A nanobody against the chaperone TorD, step by step

The target was TorD, a chaperone involved in maturing the molybdoenzyme TorA, from Geothermobacter hydrogeniphilus: MLHVRQRLQVYRFFSRLFRYPDAGLLQEIAAGRTDEIAAWLQLPGPVDVPQNVADLQEEYTGLFIARQGGIPAPLYGSVYLDDDGRLMGASTVRVADCYRDRGLSLDDDGEPADFLSTELEYLYFLVGREVDGLSERQLDKVREMTTAQRDFLTTLLLPWLEPFSERLRPFGDGLYPWAARVLLAFVRQESAWLAKLT

The starting binder was a nanobody of 119 residues: QVQLVESGGGLVQAGGTLKLSCAASGSIFFLDTMAWYRQAPGKQRELVASIRVDGSTKYADSVKGRFTISKDNAENTLYLRMNSLKPEDTAVYYCKATDSLRFFTIYYWGQGTQVTVSS

Co-folded model of the target and the binder:
Amino acid sequence: MLHVRQRLQVYRFFSRLFRYPDAGLLQEIAAGRTDEIAAWLQLPGPVDVPQNVADLQEEYTGLFIARQGGIPAPLYGSVYLDDDGRLMGASTVRVADCYRDRGLSLDDDGEPADFLSTELEYLYFLVGREVDGLSERQLDKVREMTTAQRDFLTTLLLPWLEPFSERLRPFGDGLYPWAARVLLAFVRQESAWLAKLT
Amino acid sequence: QVQLVESGGGLVQAGGTLKLSCAASGSIFFLDTMAWYRQAPGKQRELVASIRVDGSTKYADSVKGRFTISKDNAENTLYLRMNSLKPEDTAVYYCKATDSLRFFTIYYWGQGTQVTVSS
């Protein structure tokens, strides 16, 4: 199990990684952020990472936004979880309810609640509140936050990360297939560890 | 949990000066704005002044030139210096912080501090 500050950084980084890429993301990768996270998880780093922003954006677009023959791996949970495979399904509502129960308002950019990066930012928020509870020695708060993480991971994220990662497998070992495998491995470790806490 | 604790309120004569403080604790991920609001009896809560992370400020017209908002980043404390106080400034003053993650906005409120301005 990673330290809580490492867990915080993993959720933050993957939340950024699955948004449309820019020069800042490429700079983080070039500085070794992906290799660092891989090392924490005892996994290999990515291979064949694009060396410029335009190539990275083209790869992102072809996997997640638009491709002839249909989008290989849509970044929304309801596509994988709900019976009709459509956006804005019942699972989207359940995800939005989790945010609302924590006093979180979705803002501004129009993505559905179950966009991968949004779900990862929610977990980033929950781990941040766990850090607060640890720092303030508030065990009830820590337990509340770790319970919320466990429930969200096991019911609303992990079940679709598995088919999501499988959809990326045919596209090789580049950045995004690597990211999906590493995120899945991390979420599996998180879910197992959190299930043992009460 | 982010906690905001106001202090510095009290009773003051018209024309007087008070300095309010708001100490913030806990993890704020991406602080966007801190602000002072006030609520007089029978009225709705209204913005008094705000300060963004870049230092830019806004003031309600009723307090411009009399009130100054400032922030001490080292002590993570918000201030409101109130000069030339008037009876109509009598209210409970609340501290607010806005934490803007990429997808979420989170608002934190303090419990408030009473300011009473006598004639």

The site was mostly helical, taking in target Y99 and the stretch from S117 to D132, with loops contributing R19, L104 to D107 and F115. The binder met it mainly through two loops, CDR1 (S27 and F29) and CDR3 (L101 to Y108). Numbering runs sequentially along each chain and follows no antibody scheme.

All structures and binding effects here were computed, and only experiments could confirm them. Each step made one substitution in the reference, meaning the best design up to that point.

Step 1 changed the binder from F to L at position 104, in CDR3. The phenylalanine lay among target Y99, L104, L106, T118, E121 and Y122, and its backbone hydrogen-bonded to E121. The predicted outcome for binding was a decline, and the reference stayed. The variant could not be placed reliably, so its contacts were unknown, but a smaller side chain may have filled this largely hydrophobic pocket less well.

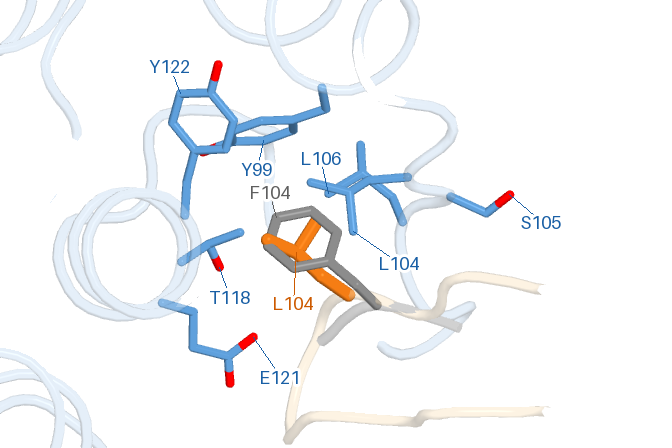
F to L at position 104, with the old side chain in gray, the new one in orange and target residues, including Y99, L106 and Y122, in blue. Throughout, dashed lines are the polar contacts of just the one model drawn; some don't hold up in repeat predictions, and the text doesn't count them.

Step 2 was R to P at position 102. The arginine rested against target R19, putting like charges close together, and made a backbone hydrogen bond to E121. Provided proline was present, the binder's hold was predicted to tighten greatly, and this design became the reference. Proline touched R19 and E121 but lost the hydrogen bond, and binder F103 lost its backbone bond to target D107. Relief of charge repulsion probably outweighed these losses, and the proline ring may also have steadied the loop.

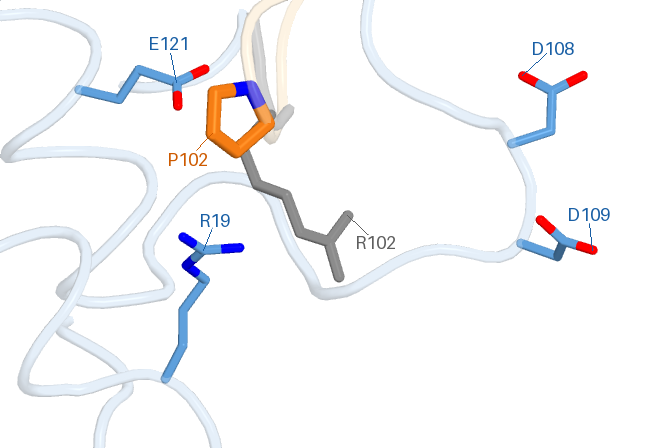
R to P at position 102, near target R19 and E121.

Step 3 tried P to K at position 102, replacing the ring that sat against target R19 and E121. The predicted effect was much weaker binding, so proline was kept. No dependable pose emerged. Lysine restored both positive charge and backbone freedom, so the result fitted either explanation of the previous step without separating them.

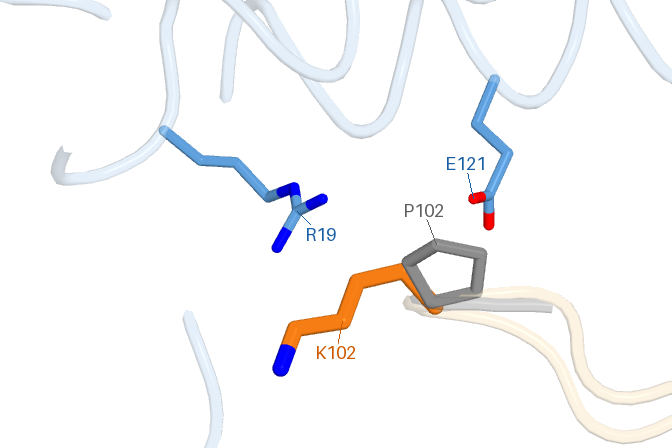
P to K at position 102, with target R19 and E121.

Step 4 made the substitution F to V at position 103, where the ring contacted target R19, F115, S117, T118 and E121 and the backbone bonded to E121. The computed outcome was a steep decline, and the substitution was dropped. Valine kept T118, E121 and the hydrogen bond but no longer reached R19, F115 or S117. It was apparently too short to span this patch.

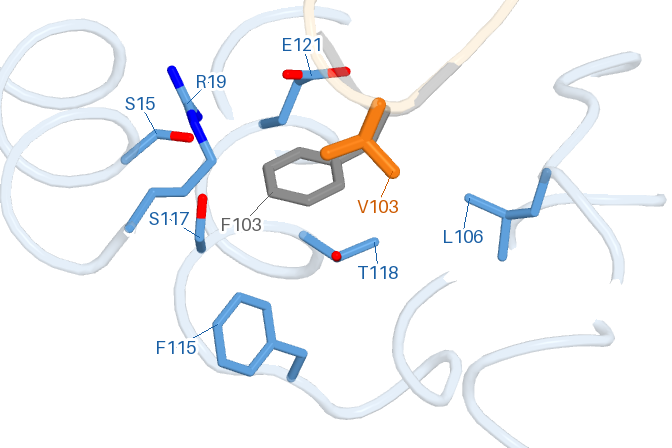
F to V at position 103, among target R19, F115, S117, T118 and E121.

Step 5 returned to F to L at position 104, now with P102 nearby in the loop. The phenylalanine still occupied the pocket around target Y99, L106 and Y122. With leucine present, the modelled hold loosened sharply, and the reference was unchanged. Leucine kept the same neighbours and backbone bond, and binder I106 even gained contact with target G103. The contacts therefore did not explain the loss, though leucine may touch the same walls less snugly than a flat ring.

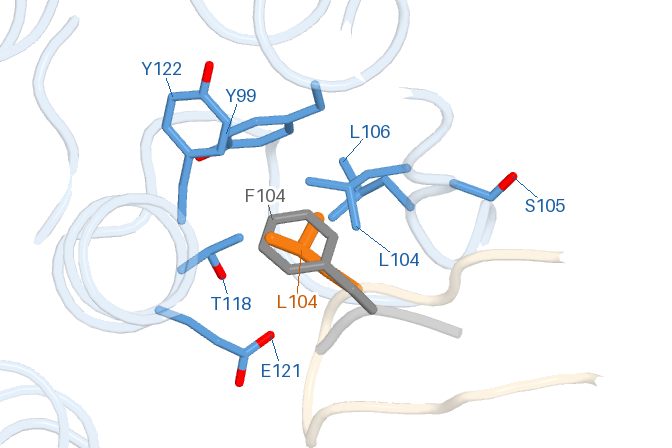
F to L at position 104, surrounded by target Y99, L104, L106, T118, E121 and Y122.

Step 6 was L to D at position 101, whose leucine leaned on target E121 and Y124. Binding was expected to become far weaker, so leucine stayed. The model gave no trustworthy placement. Aspartate would plausibly have been repelled by E121 while offering little nonpolar surface to Y124.

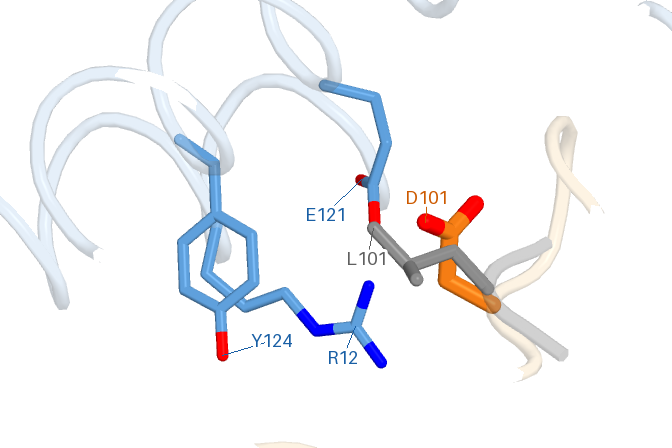
L to D at position 101, near target R12, E121 and Y124.

Step 7 moved to CDR1 with F to L at position 29. The phenylalanine lay across target Y124, F125, G128 and R129. The predicted outcome was a large decline, and the variant was set aside. Leucine reached only Y124 and F125. A glycine such as G128 leaves an open patch on a helix, which the broader ring probably covered better.

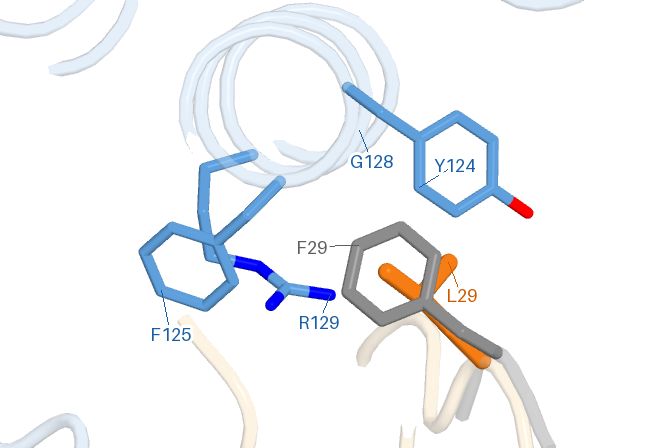
F to L at position 29, against target Y124, F125, G128 and R129.

Step 8 introduced S to P at position 27. The serine made backbone hydrogen bonds to target R129 and D132, and its hydroxyl also bonded to D132. With proline in place, the predicted hold stayed about the same, and the reference was retained. The R129 bond survived, the D132 bonds gave way to simple contact, and binder F29 lost touch with target G128. A stiffer loop may have offset those losses.

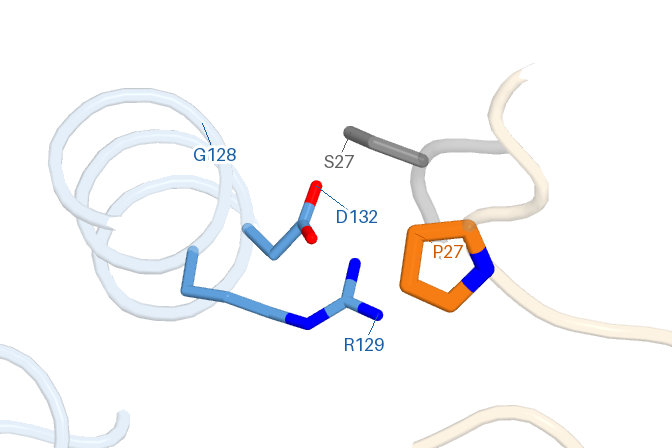
S to P at position 27, beside target G128, R129 and D132.

Step 9 tried G to P at position 26, where the glycine only grazed target D132 and E136. The computed effect was much weaker binding, and glycine was kept. The variant's pose was uncertain. With so little contact to lose, the cause may have lain in the backbone, since glycine can adopt angles that proline cannot.

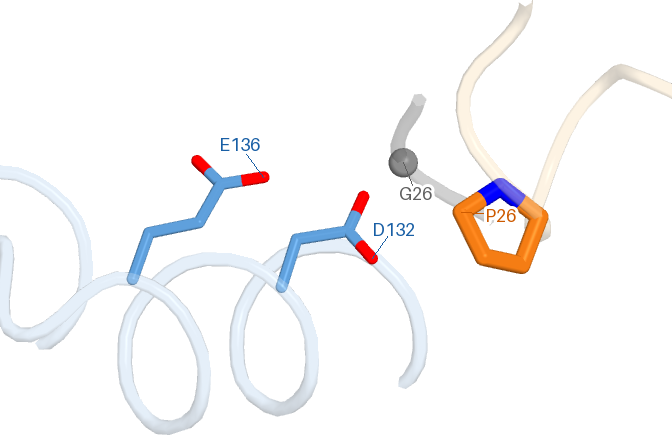
G to P at position 26, with the variant laid onto the earlier design's pose near target D132 and E136.

Step 10 changed L to H at position 101, again replacing the leucine against target E121 and Y124. The computed outcome was a large decline, leaving the reference as it was. Histidine kept both contacts and added a hydrogen bond to E121. However, binder F29 lost target F125 and R129, and binder F103 traded its backbone bond to target E121 for one to D107. The new ring seemed to unsettle both loops, and together with aspartate it suggested that this position suited a nonpolar side chain.

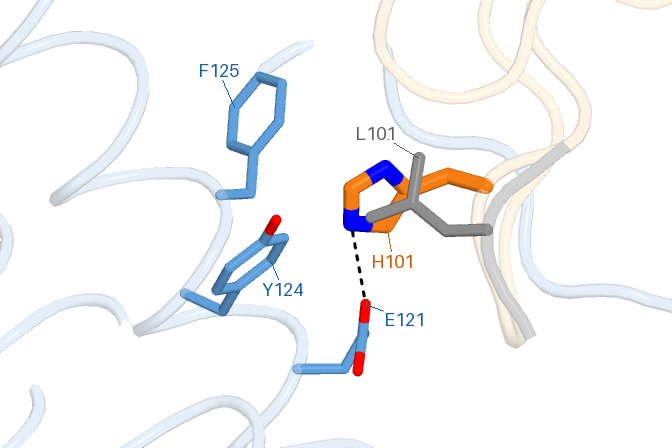
L to H at position 101, with target E121, Y124 and F125.

Step 11 was T to L at position 105, where the threonine made a backbone-to-backbone hydrogen bond with target S105. Given leucine there, the hold was predicted to loosen, so threonine remained. The bond persisted, and the contacts offered no explanation. Threonine's branching close to the backbone may have favored an extended shape for this pairing.

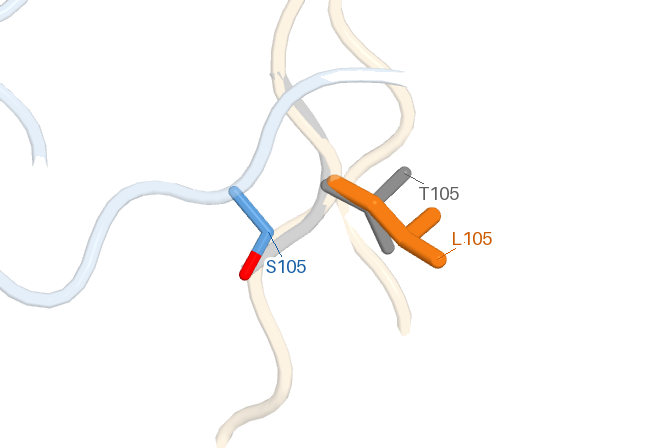
T to L at position 105, opposite target S105.

Step 12 made the substitution G to A at position 26, the glycine that lay just within reach of target D132 and E136. Binding was predicted to become far weaker, and alanine was not adopted. Again no pose could be trusted. That even a methyl group fared so poorly suggested a need for glycine's backbone freedom, or a lack of room for any side chain.

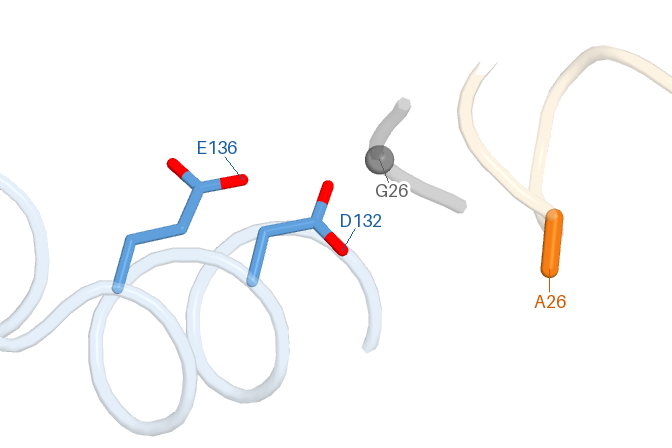
G to A at position 26, with the variant overlaid on the earlier design's pose beside target D132 and E136.

Step 13 was S to T at position 27, where serine bonded to target R129 through its backbone and to D132 through both backbone and hydroxyl. The predicted outcome was an improvement, and this design, carrying T27 and P102, became the reference. Threonine kept all these bonds, while binder F29 lost contact with target R129. No new contact accounted for the gain. Threonine may have restrained the loop, as proline perhaps did, without sacrificing the bonds to D132.

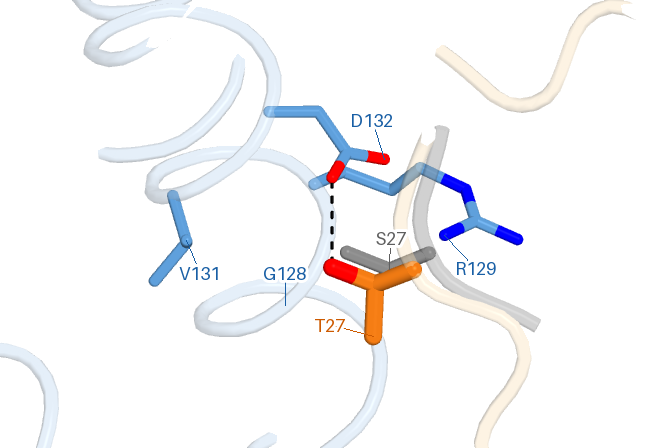
S to T at position 27, near target R129, V131 and D132.

Step 14 applied F to L at position 104 to the new reference, whose phenylalanine sat in the same pocket by target Y99, L106 and Y122. With leucine present, the modelled hold loosened greatly, and the reference stood. The contacts were again unchanged and gave no reason, but the agreement across backgrounds pointed to a preference for the larger aromatic side chain.

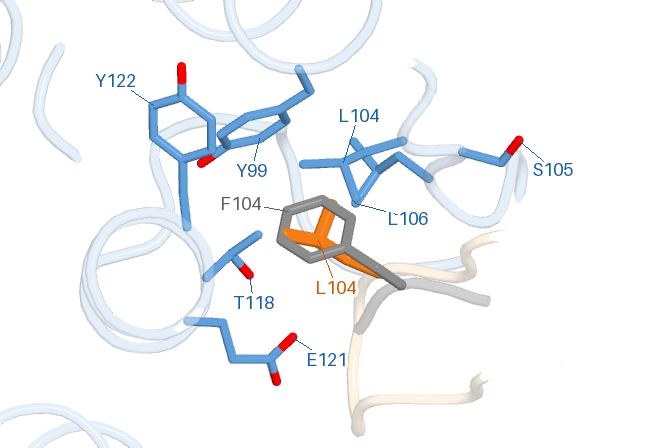
F to L at position 104, in the pocket of target Y99, L104, L106 and Y122.

Step 15 revisited F to L at position 29, where the ring now touched target Y124, F125 and G128. The predicted effect was much weaker binding, so phenylalanine stayed. Leucine again missed G128, and binder Y108 lost its hydrogen bond to target R129. Poorer coverage of the helix was the probable common cause in both backgrounds.

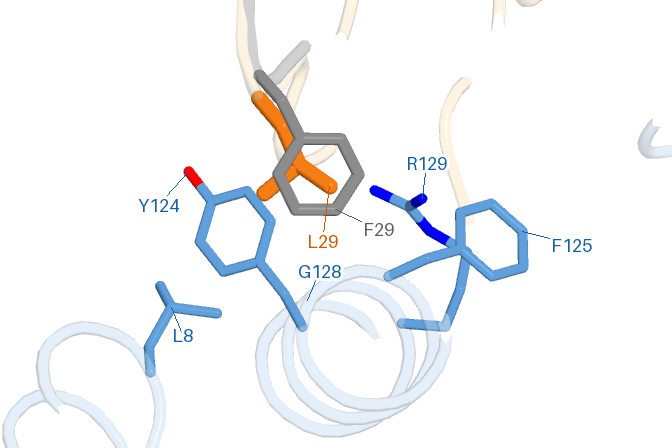
F to L at position 29, with target Y124, F125, G128 and R129.

Step 16 repeated F to V at position 103, whose ring still stretched from target R19 and F115 to S117, T118 and E121. The computed outcome was a steep decline, and the reference was kept. As before, valine held T118 and E121 but gave up the rest, which suggested that hydrophobicity could not make up for lost reach.

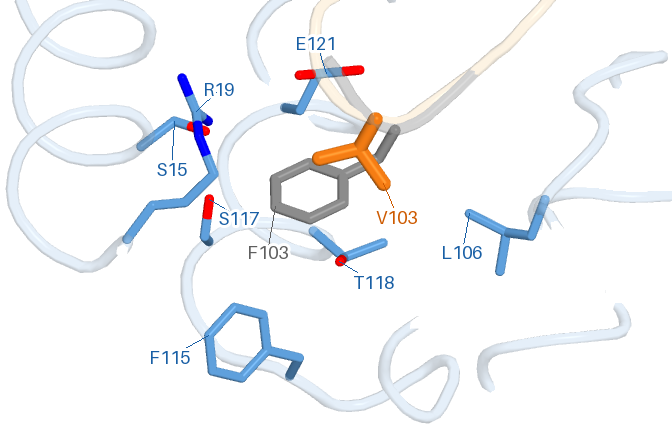
F to V at position 103, beside target R19, F115, S117, T118 and E121.

The best design overall came from step 13 and combined R to P at position 102 with S to T at position 27. It was predicted to bind far better than the start, and its interface was modelled with confidence.

Its sequence was: QVQLVESGGGLVQAGGTLKLSCAASGTIFFLDTMAWYRQAPGKQRELVASIRVDGSTKYADSVKGRFTISKDNAENTLYLRMNSLKPEDTAVYYCKATDSLPFFTIYYWGQGTQVTVSS

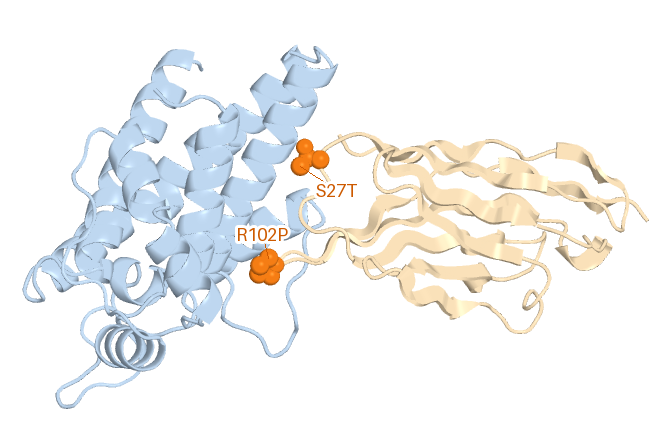
The whole final complex, with the target in pale blue, the binder in pale orange and the side chains that differ from the start as orange spheres.

For this target, the predictions favored large aromatic side chains at the core of the interface: binder F104 in the pocket by target Y99 and Y122, binder F103 reaching target R19 and F115, and binder F29 over target Y124, F125 and G128. Smaller aliphatic replacements fared worse wherever they were tried. Binder I106, Y108 and Q1 also made contacts, but their importance went untested.

Around that core, the predictions favored a binder with nonpolar leucine at 101, uncharged proline at 102, threonine at 105, glycine at 26, and threonine at 27 to bond with target R129 and D132. They argued against shrinking the aromatic residues, placing positive charge beside target R19, putting a polar or acidic group at binder position 101, or adding a side chain at binder position 26.